Researcher: The starting design is a nanobody against a DUF3303 domain-containing protein from Pseudomonadota.

Target: MLFIVSWSISSANRNSAIERFLKTGGAPPTGVKMLGRWHAVGGASGFGVAEASDPAAIQKWVLEWSDLMTMEVQAALTDEQIAPLLAAAVGKQ

Starting nanobody: EVQLVESGGGLVQPGGSLRLSCAASGFTISDYYMAWFRQAPGKEREFVAESQDEGYTLYGASVVGRFTMSRDDSKNTVYLQMNSLRAEDTAVYYCAARDADGYSSDYDYWGQGTLVTVSS

In silico complex, binder last:
Amino acid sequence: MLFIVSWSISSANRNSAIERFLKTGGAPPTGVKMLGRWHAVGGASGFGVAEASDPAAIQKWVLEWSDLMTMEVQAALTDEQIAPLLAAAVGKQ
Amino acid sequence: EVQLVESGGGLVQPGGSLRLSCAASGFTISDYYMAWFRQAPGKEREFVAESQDEGYTLYGASVVGRFTMSRDDSKNTVYLQMNSLRAEDTAVYYCAARDADGYSSDYDYWGQGTLVTVSS
Repeated sequence: MLFIVSWSISSANRNSAIERFLKTGGAPPTGVKMLGRWHAVGGASGFGVAEASDPAAIQKWVLEWSDLMTMEVQAALTDEQIAPLLAAAVGKQ
Repeated sequence: EVQLVESGGGLVQPGGSLRLSCAASGFTISDYYMAWFRQAPGKEREFVAESQDEGYTLYGASVVGRFTMSRDDSKNTVYLQMNSLRAEDTAVYYCAARDADGYSSDYDYWGQGTLVTVSS
């Protein structure tokens, strides 16, 4: 199952978040496979795409950072996964 | 008994390259996230790289673009290719492993480390 994970950091927590990131690499718990990570120009936010079979692993990752930043998680589909659903939704003509 | 044994450290000039190896015994690395950390004198240990199962490798911000981690499951070994070395890369480099199951953020096994010195 794919997840879009996005974060934002207040100015008050900027230095603490940078320090933890340098020490830990921002590595998620095991059971979470990081597929990519992007940092927004401006330095206060970013997002990543992760794969996990159990959303509890994603929740543990969020809890490891929620003292310093706001993280949002969205379940996501690939083009291959959504294509048949879209076709069904508009009906065959 | 589980062991991680690092090798390949040494003295190198700035701009040089070095390849570290970490041989694992007592477990199969394919079941683990394998990682490199480093600790410079007087500093806290910092993340260098982690190889997850297939695909993605995480890199520390200070080394991304210069270091490449790889693994050879047939030899139960991981490698760290370090290019464009700088004085700031001087540290003891540690190999570490954490079980891919159980949502662990802690590392189960650590090597003794190998010293890399970047100096003229």

How does it sit?

Modeller: All structures and binding effects here are computed; none of these nanobodies has been made or assayed. Numbering is sequential along each chain, not by an antibody scheme.

CDR3 gathers around the target's Thr30 loop, largely through backbone hydrogen bonds, with CDR1's Tyr33 alongside. CDR2 lies against the target strand carrying Lys33 and Met34, while framework residues Glu44 and Phe47 meet target Lys23 on a helix.

Researcher: What does Tyr103Met in CDR3 do?

Modeller: Predicted affinity increases, and this becomes the baseline. Tyrosine hydrogen-bonds to target Asp54 and rests against Ala57. Methionine gives up that bond and lies against target Ala56 and Ala57. Its flexible, nonpolar chain may suit these small helix residues, despite the loss of backbone bonds to the Thr30 loop.

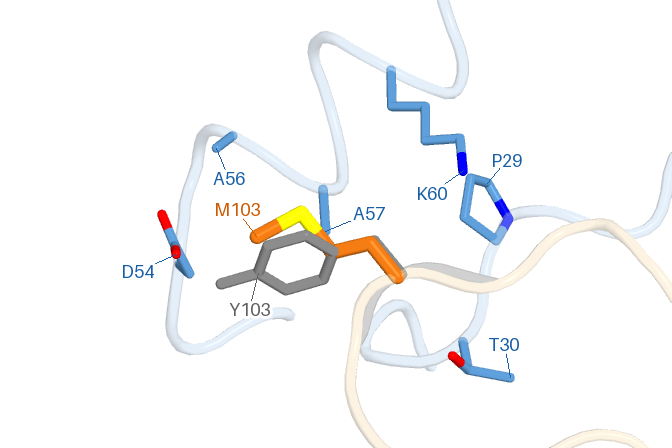
Tyr103Met near target Asp54, Ala56 and Ala57, with the old side chain gray, the new one orange and target residues blue. Dashes in these pictures mark polar contacts in a single prediction; the text counts only contacts that most of the models share.

Researcher: And Tyr33Leu in CDR1?

Modeller: Predicted affinity decreases sharply. Tyrosine touches target Thr30 and hydrogen-bonds to the Gly31 and Val32 backbone. Leucine's side chain cannot make those bonds, a plausible cause, although the variant has no reliable pose.

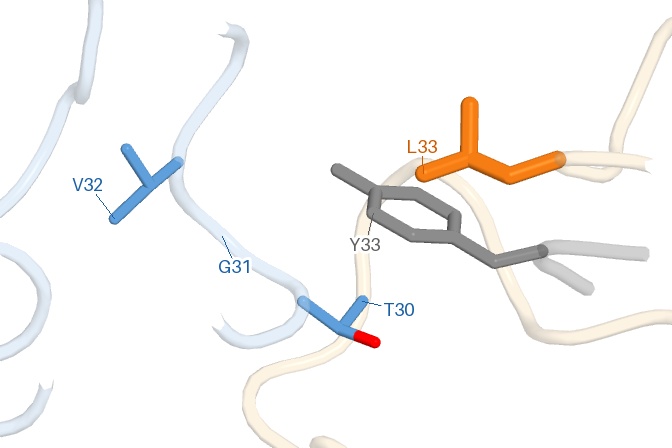
Tyr33Leu beside target Thr30, Gly31 and Val32.

Researcher: What about Arg98Val+Ser104Phe in CDR3?

Modeller: There is a large decrease in predicted affinity, and the placement becomes uncertain. In the baseline, Arg98 bonds to the backbone of target Pro28, and Ser104 to target Thr30. Valine removes a hydrogen-bond donor and phenylalanine may crowd the loop; either could be responsible.

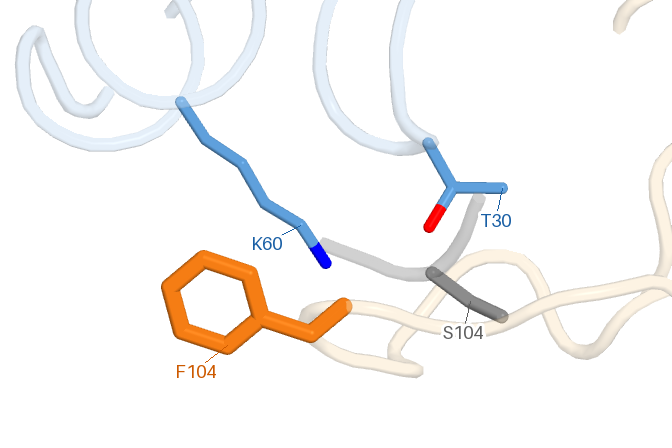
Ser104Phe, overlaid on the earlier pose, near target Thr30 and Lys60.

Researcher: How does Tyr59Trp in CDR2 fare?

Modeller: Predicted affinity is about the same, so the baseline stays. Either ring only grazes target Arg37, probably leaving the larger one little to gain.

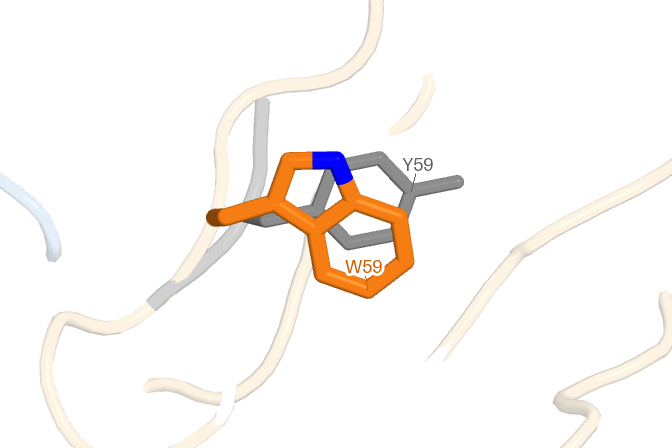
Tyr59Trp, with no target residue near enough to draw.

Researcher: And Gly102Ser+Met103Tyr in CDR3?

Modeller: Predicted affinity decreases greatly. Serine, like glycine, only brushes target Thr30, while tyrosine regains its bond to target Asp54 and leaves Ala56. Undoing the methionine substitution may contribute, as may losing glycine's flexibility, but the contacts don't explain so large a drop.

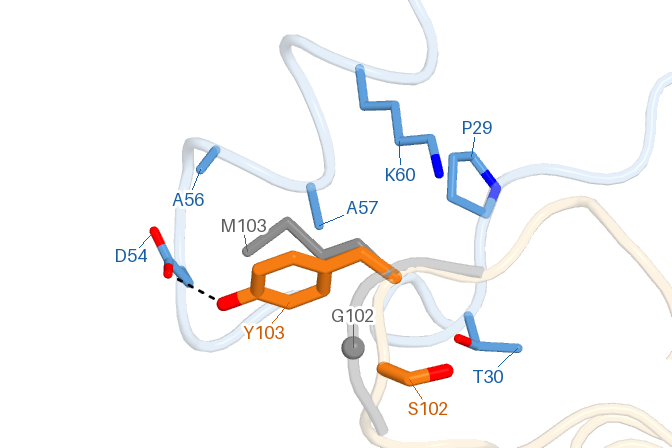
Gly102Ser+Met103Tyr near target Thr30, Asp54, Ala56 and Ala57.

Researcher: What follows from Glu50Tyr+Tyr56Leu in CDR2?

Modeller: A steep decrease in predicted affinity, with no dependable pose. Glu50 sits at the fringe of target Ala27, and Tyr56 covers target Met34 and Leu35. Added bulk at the first position or altered shape at the second could disturb the fit.

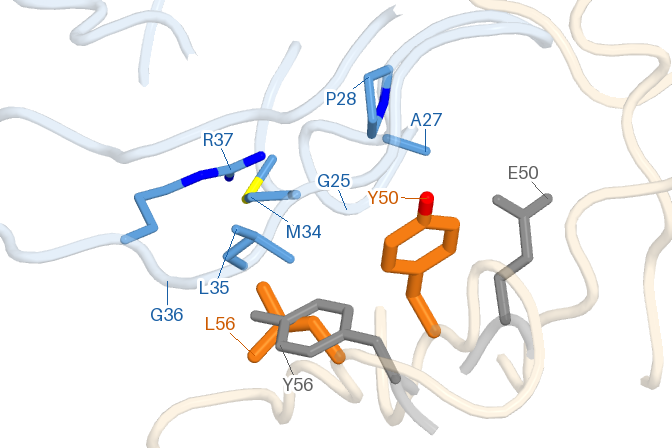
Glu50Tyr+Tyr56Leu near target Ala27, Met34 and Leu35.

Researcher: What does Arg98Gln do?

Modeller: Predicted affinity decreases. Glutamine still rests on target Thr30 but loses the bond to Pro28's backbone, probably because it is shorter. Binder Gly102 gains a bond to target Thr30, while binder Met103 loses one to target Lys60.

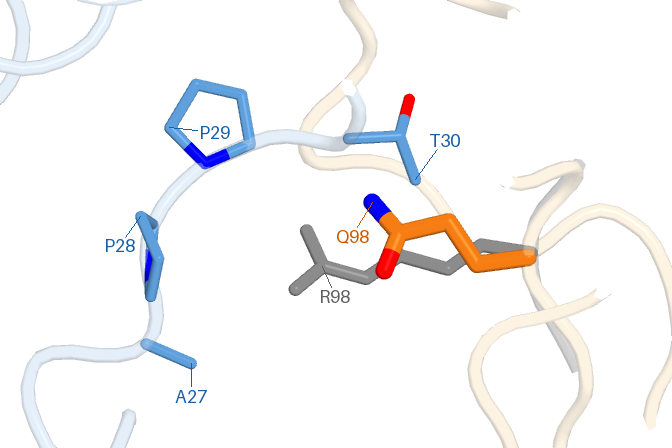
Arg98Gln beside target Pro28 and Thr30.

Researcher: And Tyr33Arg+Ala100Gln, in CDR1 and CDR3?

Modeller: The pair increases predicted affinity, and both join the baseline. Arginine keeps tyrosine's contact with target Thr30 and its bond to Val32's backbone, as a long hydrogen-bond donor can. Position 100 loses its backbone bond to Thr30, but binder Asp101 and Gly102 gain such bonds. CDR3 may settle more snugly, though neither substitution can take sole credit.

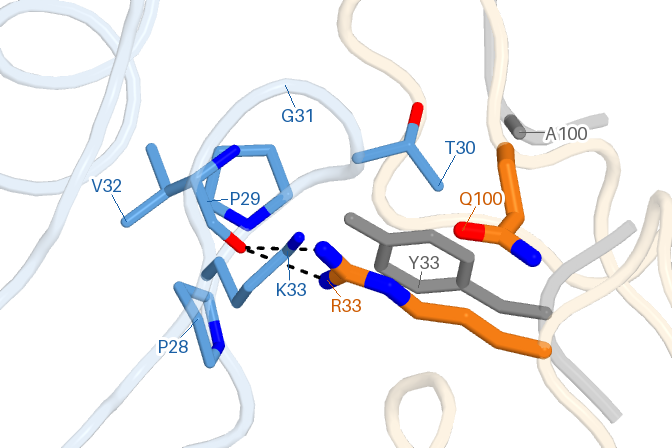
Tyr33Arg+Ala100Gln around target Thr30, Gly31 and Val32.

Researcher: How about Leu58Ile+Arg98Lys, in CDR2 and CDR3?

Modeller: Predicted affinity holds roughly steady, and neither is kept. Lysine preserves the bond to target Pro28's backbone, suggesting that another long, positive donor can serve. Isoleucine touches target Met34 as well as Ala27, while binder Gln52 loses its bond to Met34.

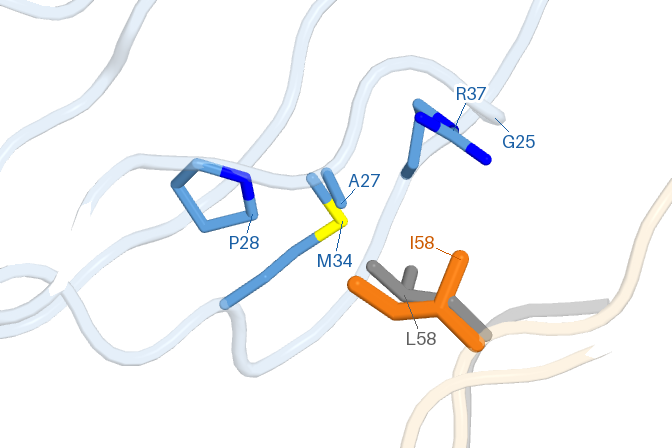
Leu58Ile near target Ala27 and Met34.

Researcher: And Arg33Ser+Ser105Asp, in CDR1 and CDR3?

Modeller: This round greatly decreases predicted affinity and leaves the pose unresolved. Serine is probably too short to replace arginine's bond to target Val32. Ser105 hydrogen-bonds to target Glu64, so aspartate there could also bring like charges together.

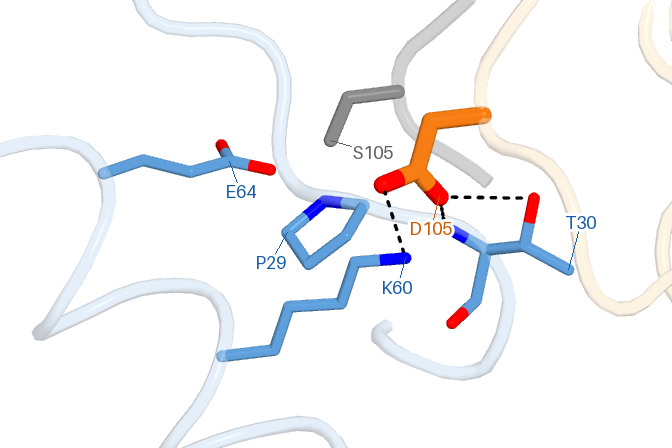
Ser105Asp near target Lys60 and Glu64.

Researcher: What does Leu58Ile do alone?

Modeller: It leaves predicted affinity essentially unchanged, and leucine stays. Isoleucine keeps target Ala27 and adds Met34, and binder Gln52 now meets target Lys33, but the extra contact brings no evident benefit.

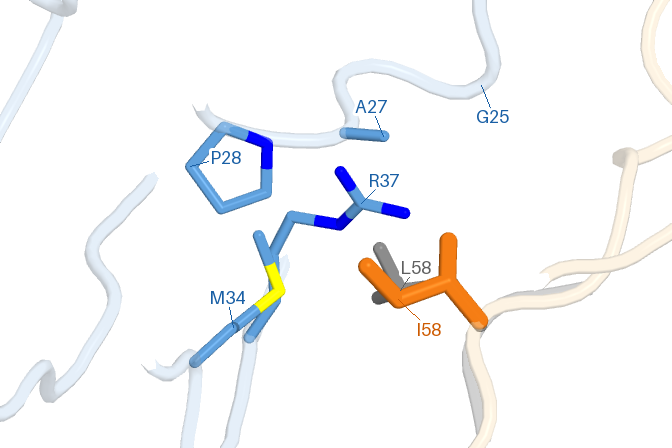
Leu58Ile beside target Ala27, Met34 and Arg37.

Researcher: What about Gly102Pro+Met103Arg?

Modeller: Predicted affinity decreases steeply, with no trustworthy pose. Gly102's backbone bonds to target Thr30 and Gly31; proline restricts the backbone and removes its amide hydrogen. Arginine puts a charge where methionine meets target Asp54, Ala56 and Ala57, which might suit the aspartate but hardly the alanines. Either substitution could be at fault.

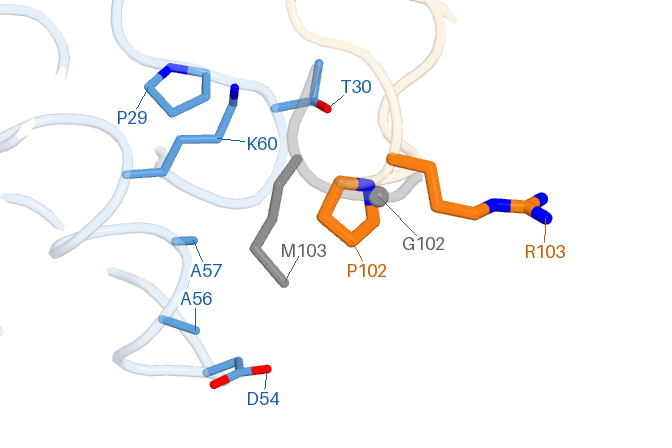
Gly102Pro+Met103Arg, overlaid on the earlier pose, near target Thr30, Asp54, Ala56 and Ala57.

Researcher: And Asp53Tyr in CDR2?

Modeller: The decrease in predicted affinity is large. Aspartate forms a salt bridge with target Lys33, whereas tyrosine leans on target Leu35. That nonpolar contact apparently cannot replace the charge pairing.

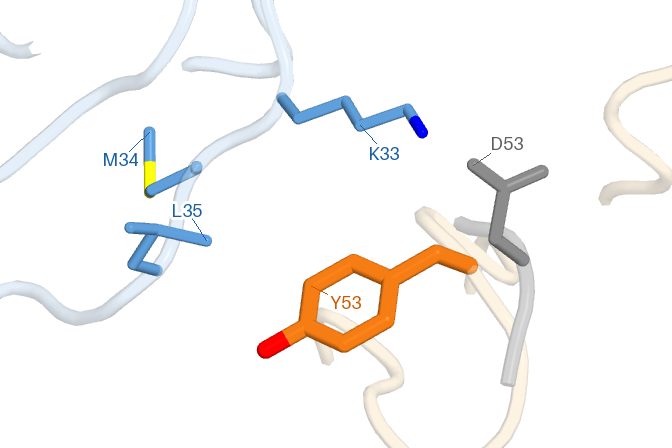
Asp53Tyr beside target Lys33, Met34 and Leu35.

Researcher: How does Arg98Gln fare on the present baseline?

Modeller: Predicted affinity decreases, this time sharply. The variant cannot be placed with confidence, but losing arginine's reach to target Pro28 is again a likely cause.

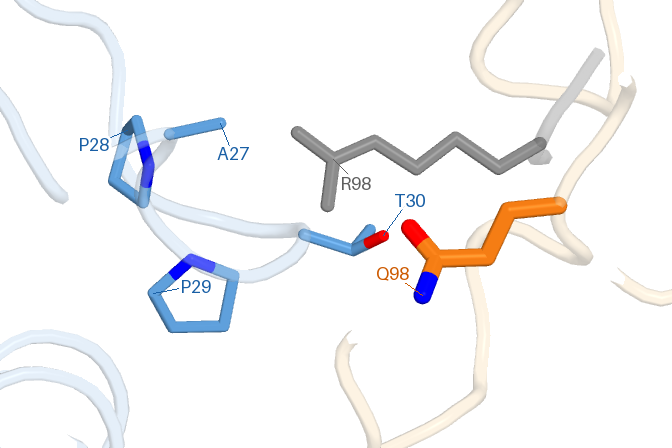
Arg98Gln near target Pro28, Pro29 and Thr30.

Researcher: And Met103Tyr by itself?

Modeller: It decreases predicted affinity. Tyrosine retains methionine's neighbors and adds hydrogen bonds to target Asp54 and Lys60, and binder Glu54 gains a salt bridge to target Lys33. These gains don't explain the result, but it agrees with the first round's preference for methionine.

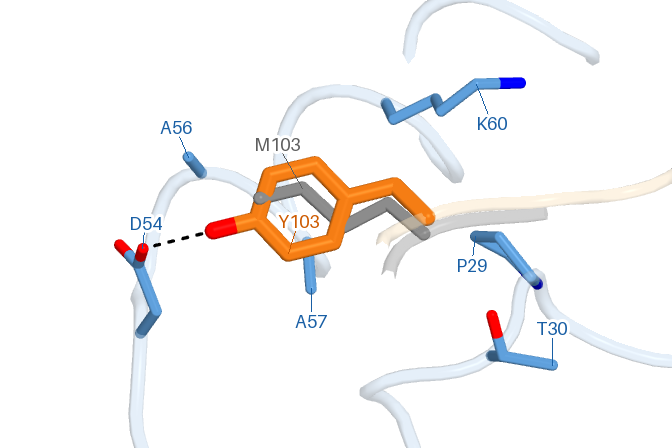
Met103Tyr among target Asp54, Ala56, Ala57 and Lys60.

Researcher: What happens with Arg33His+Arg98Tyr?

Modeller: Predicted affinity decreases greatly, and no clear pose emerges. The arginines bond to the target backbone at Val32 and Pro28, on either side of Thr30. Both replacements can donate hydrogen bonds, but their rigid rings may not reach the same spots.

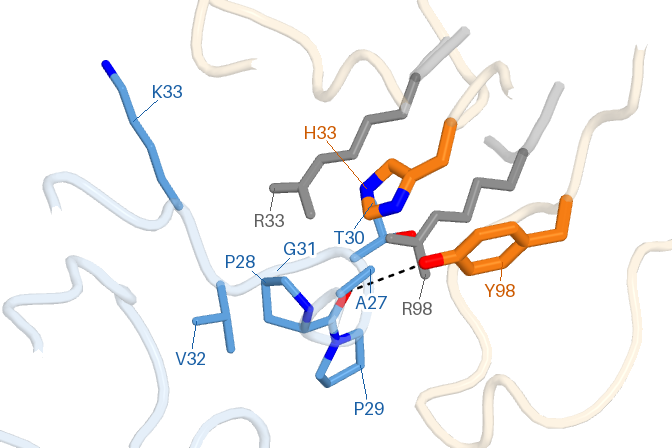
Arg33His+Arg98Tyr around target Pro28, Thr30 and Val32.

Researcher: And Gln52His+Arg98Gln, in CDR2 and CDR3?

Modeller: A large decrease in predicted affinity follows, again without a settled pose. Histidine may disrupt Gln52's bond to the backbone of target Met34, but Arg98Gln alone already does comparable damage, so histidine's effect is unknown.

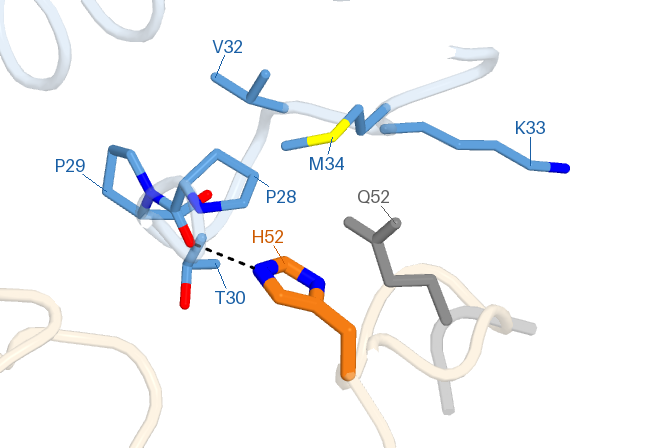
Gln52His near target Lys33 and Met34.

Researcher: What about Leu58Asn?

Modeller: Predicted affinity barely moves, so the baseline stands. Asparagine trades leucine's contact with target Ala27 for hydrogen bonds to target Arg37 and the Gly25 backbone. This spot seems to accept polar and nonpolar side chains alike.

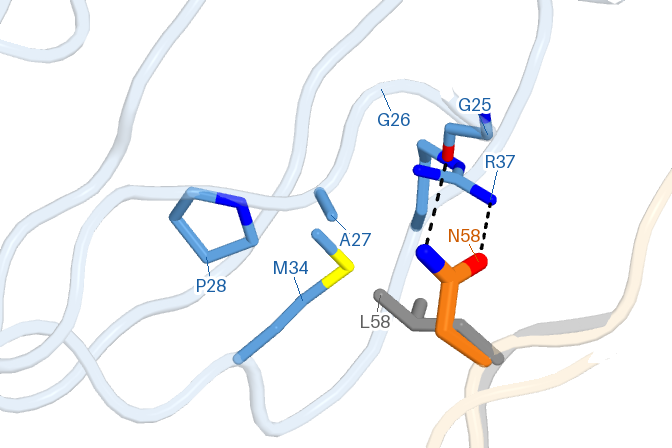
Leu58Asn near target Gly25, Ala27 and Arg37.

Researcher: And Tyr56Ser+Ser104Asn, in CDR2 and CDR3?

Modeller: Predicted affinity increases, and both are carried forward. Serine gives up tyrosine's packing along target Met34, Leu35 and Gly36, only skimming the strand. Asparagine keeps position 104's backbone bonds to target Thr30. Binder Gln52 gains contact with target Lys33, while binder Asp101 loses its bond to Thr30. The contacts offer no clear explanation, and neither substitution is isolated.

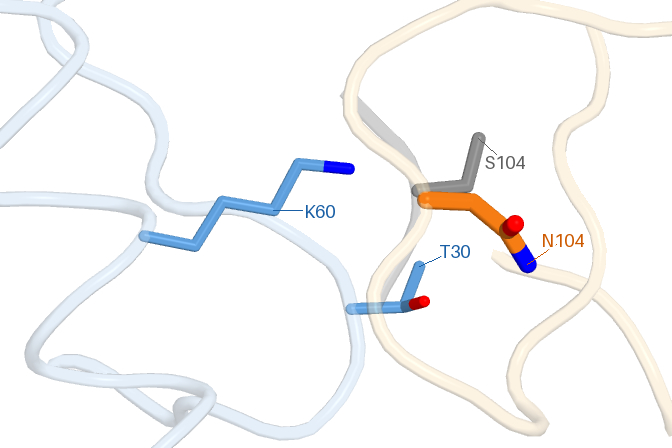
Ser104Asn near target Thr30 and Lys60.

Researcher: Which design comes out best overall?

Modeller: The one carrying Tyr33Arg+Tyr56Ser+Ala100Gln+Tyr103Met+Ser104Asn. Its predicted affinity is far above the starting design's, and its modelled interface is confident.

Final nanobody: EVQLVESGGGLVQPGGSLRLSCAASGFTISDYRMAWFRQAPGKEREFVAESQDEGSTLYGASVVGRFTMSRDDSKNTVYLQMNSLRAEDTAVYYCAARDQDGMNSDYDYWGQGTLVTVSS

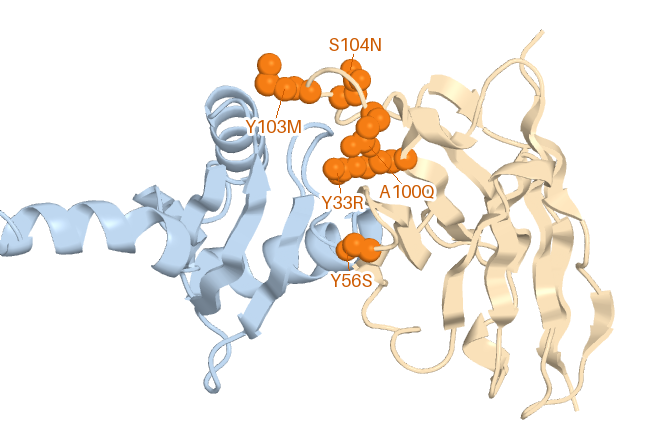
The final complex, with the target pale blue, the binder pale orange and side chains that differ from the start as orange spheres.

Researcher: So what does this target want from a binder?

Modeller: The predictions favor a hold on the target's Thr30 loop: long hydrogen-bond donors at binder positions 33 and 98, reaching the backbone of Val32 and Pro28, and a CDR3 backbone that bonds to Thr30 itself. Arginine or tyrosine serves at 33, and arginine or apparently lysine at 98. They also favor methionine over tyrosine at 103, against the target's helix alanines, and aspartate at 53, near target Lys33. Binder Glu44, Phe47, Gln52 and Ser105 supply further contacts, though none is varied alone. Positions 58 and 59 look tolerant, and 56 need not be aromatic.

The predictions argue against leucine at 33, glutamine at 98 and tyrosine at 53. On weaker evidence from paired substitutions, they also discourage replacing Gly102, putting a large ring at 104, or facing target Glu64 with an acid.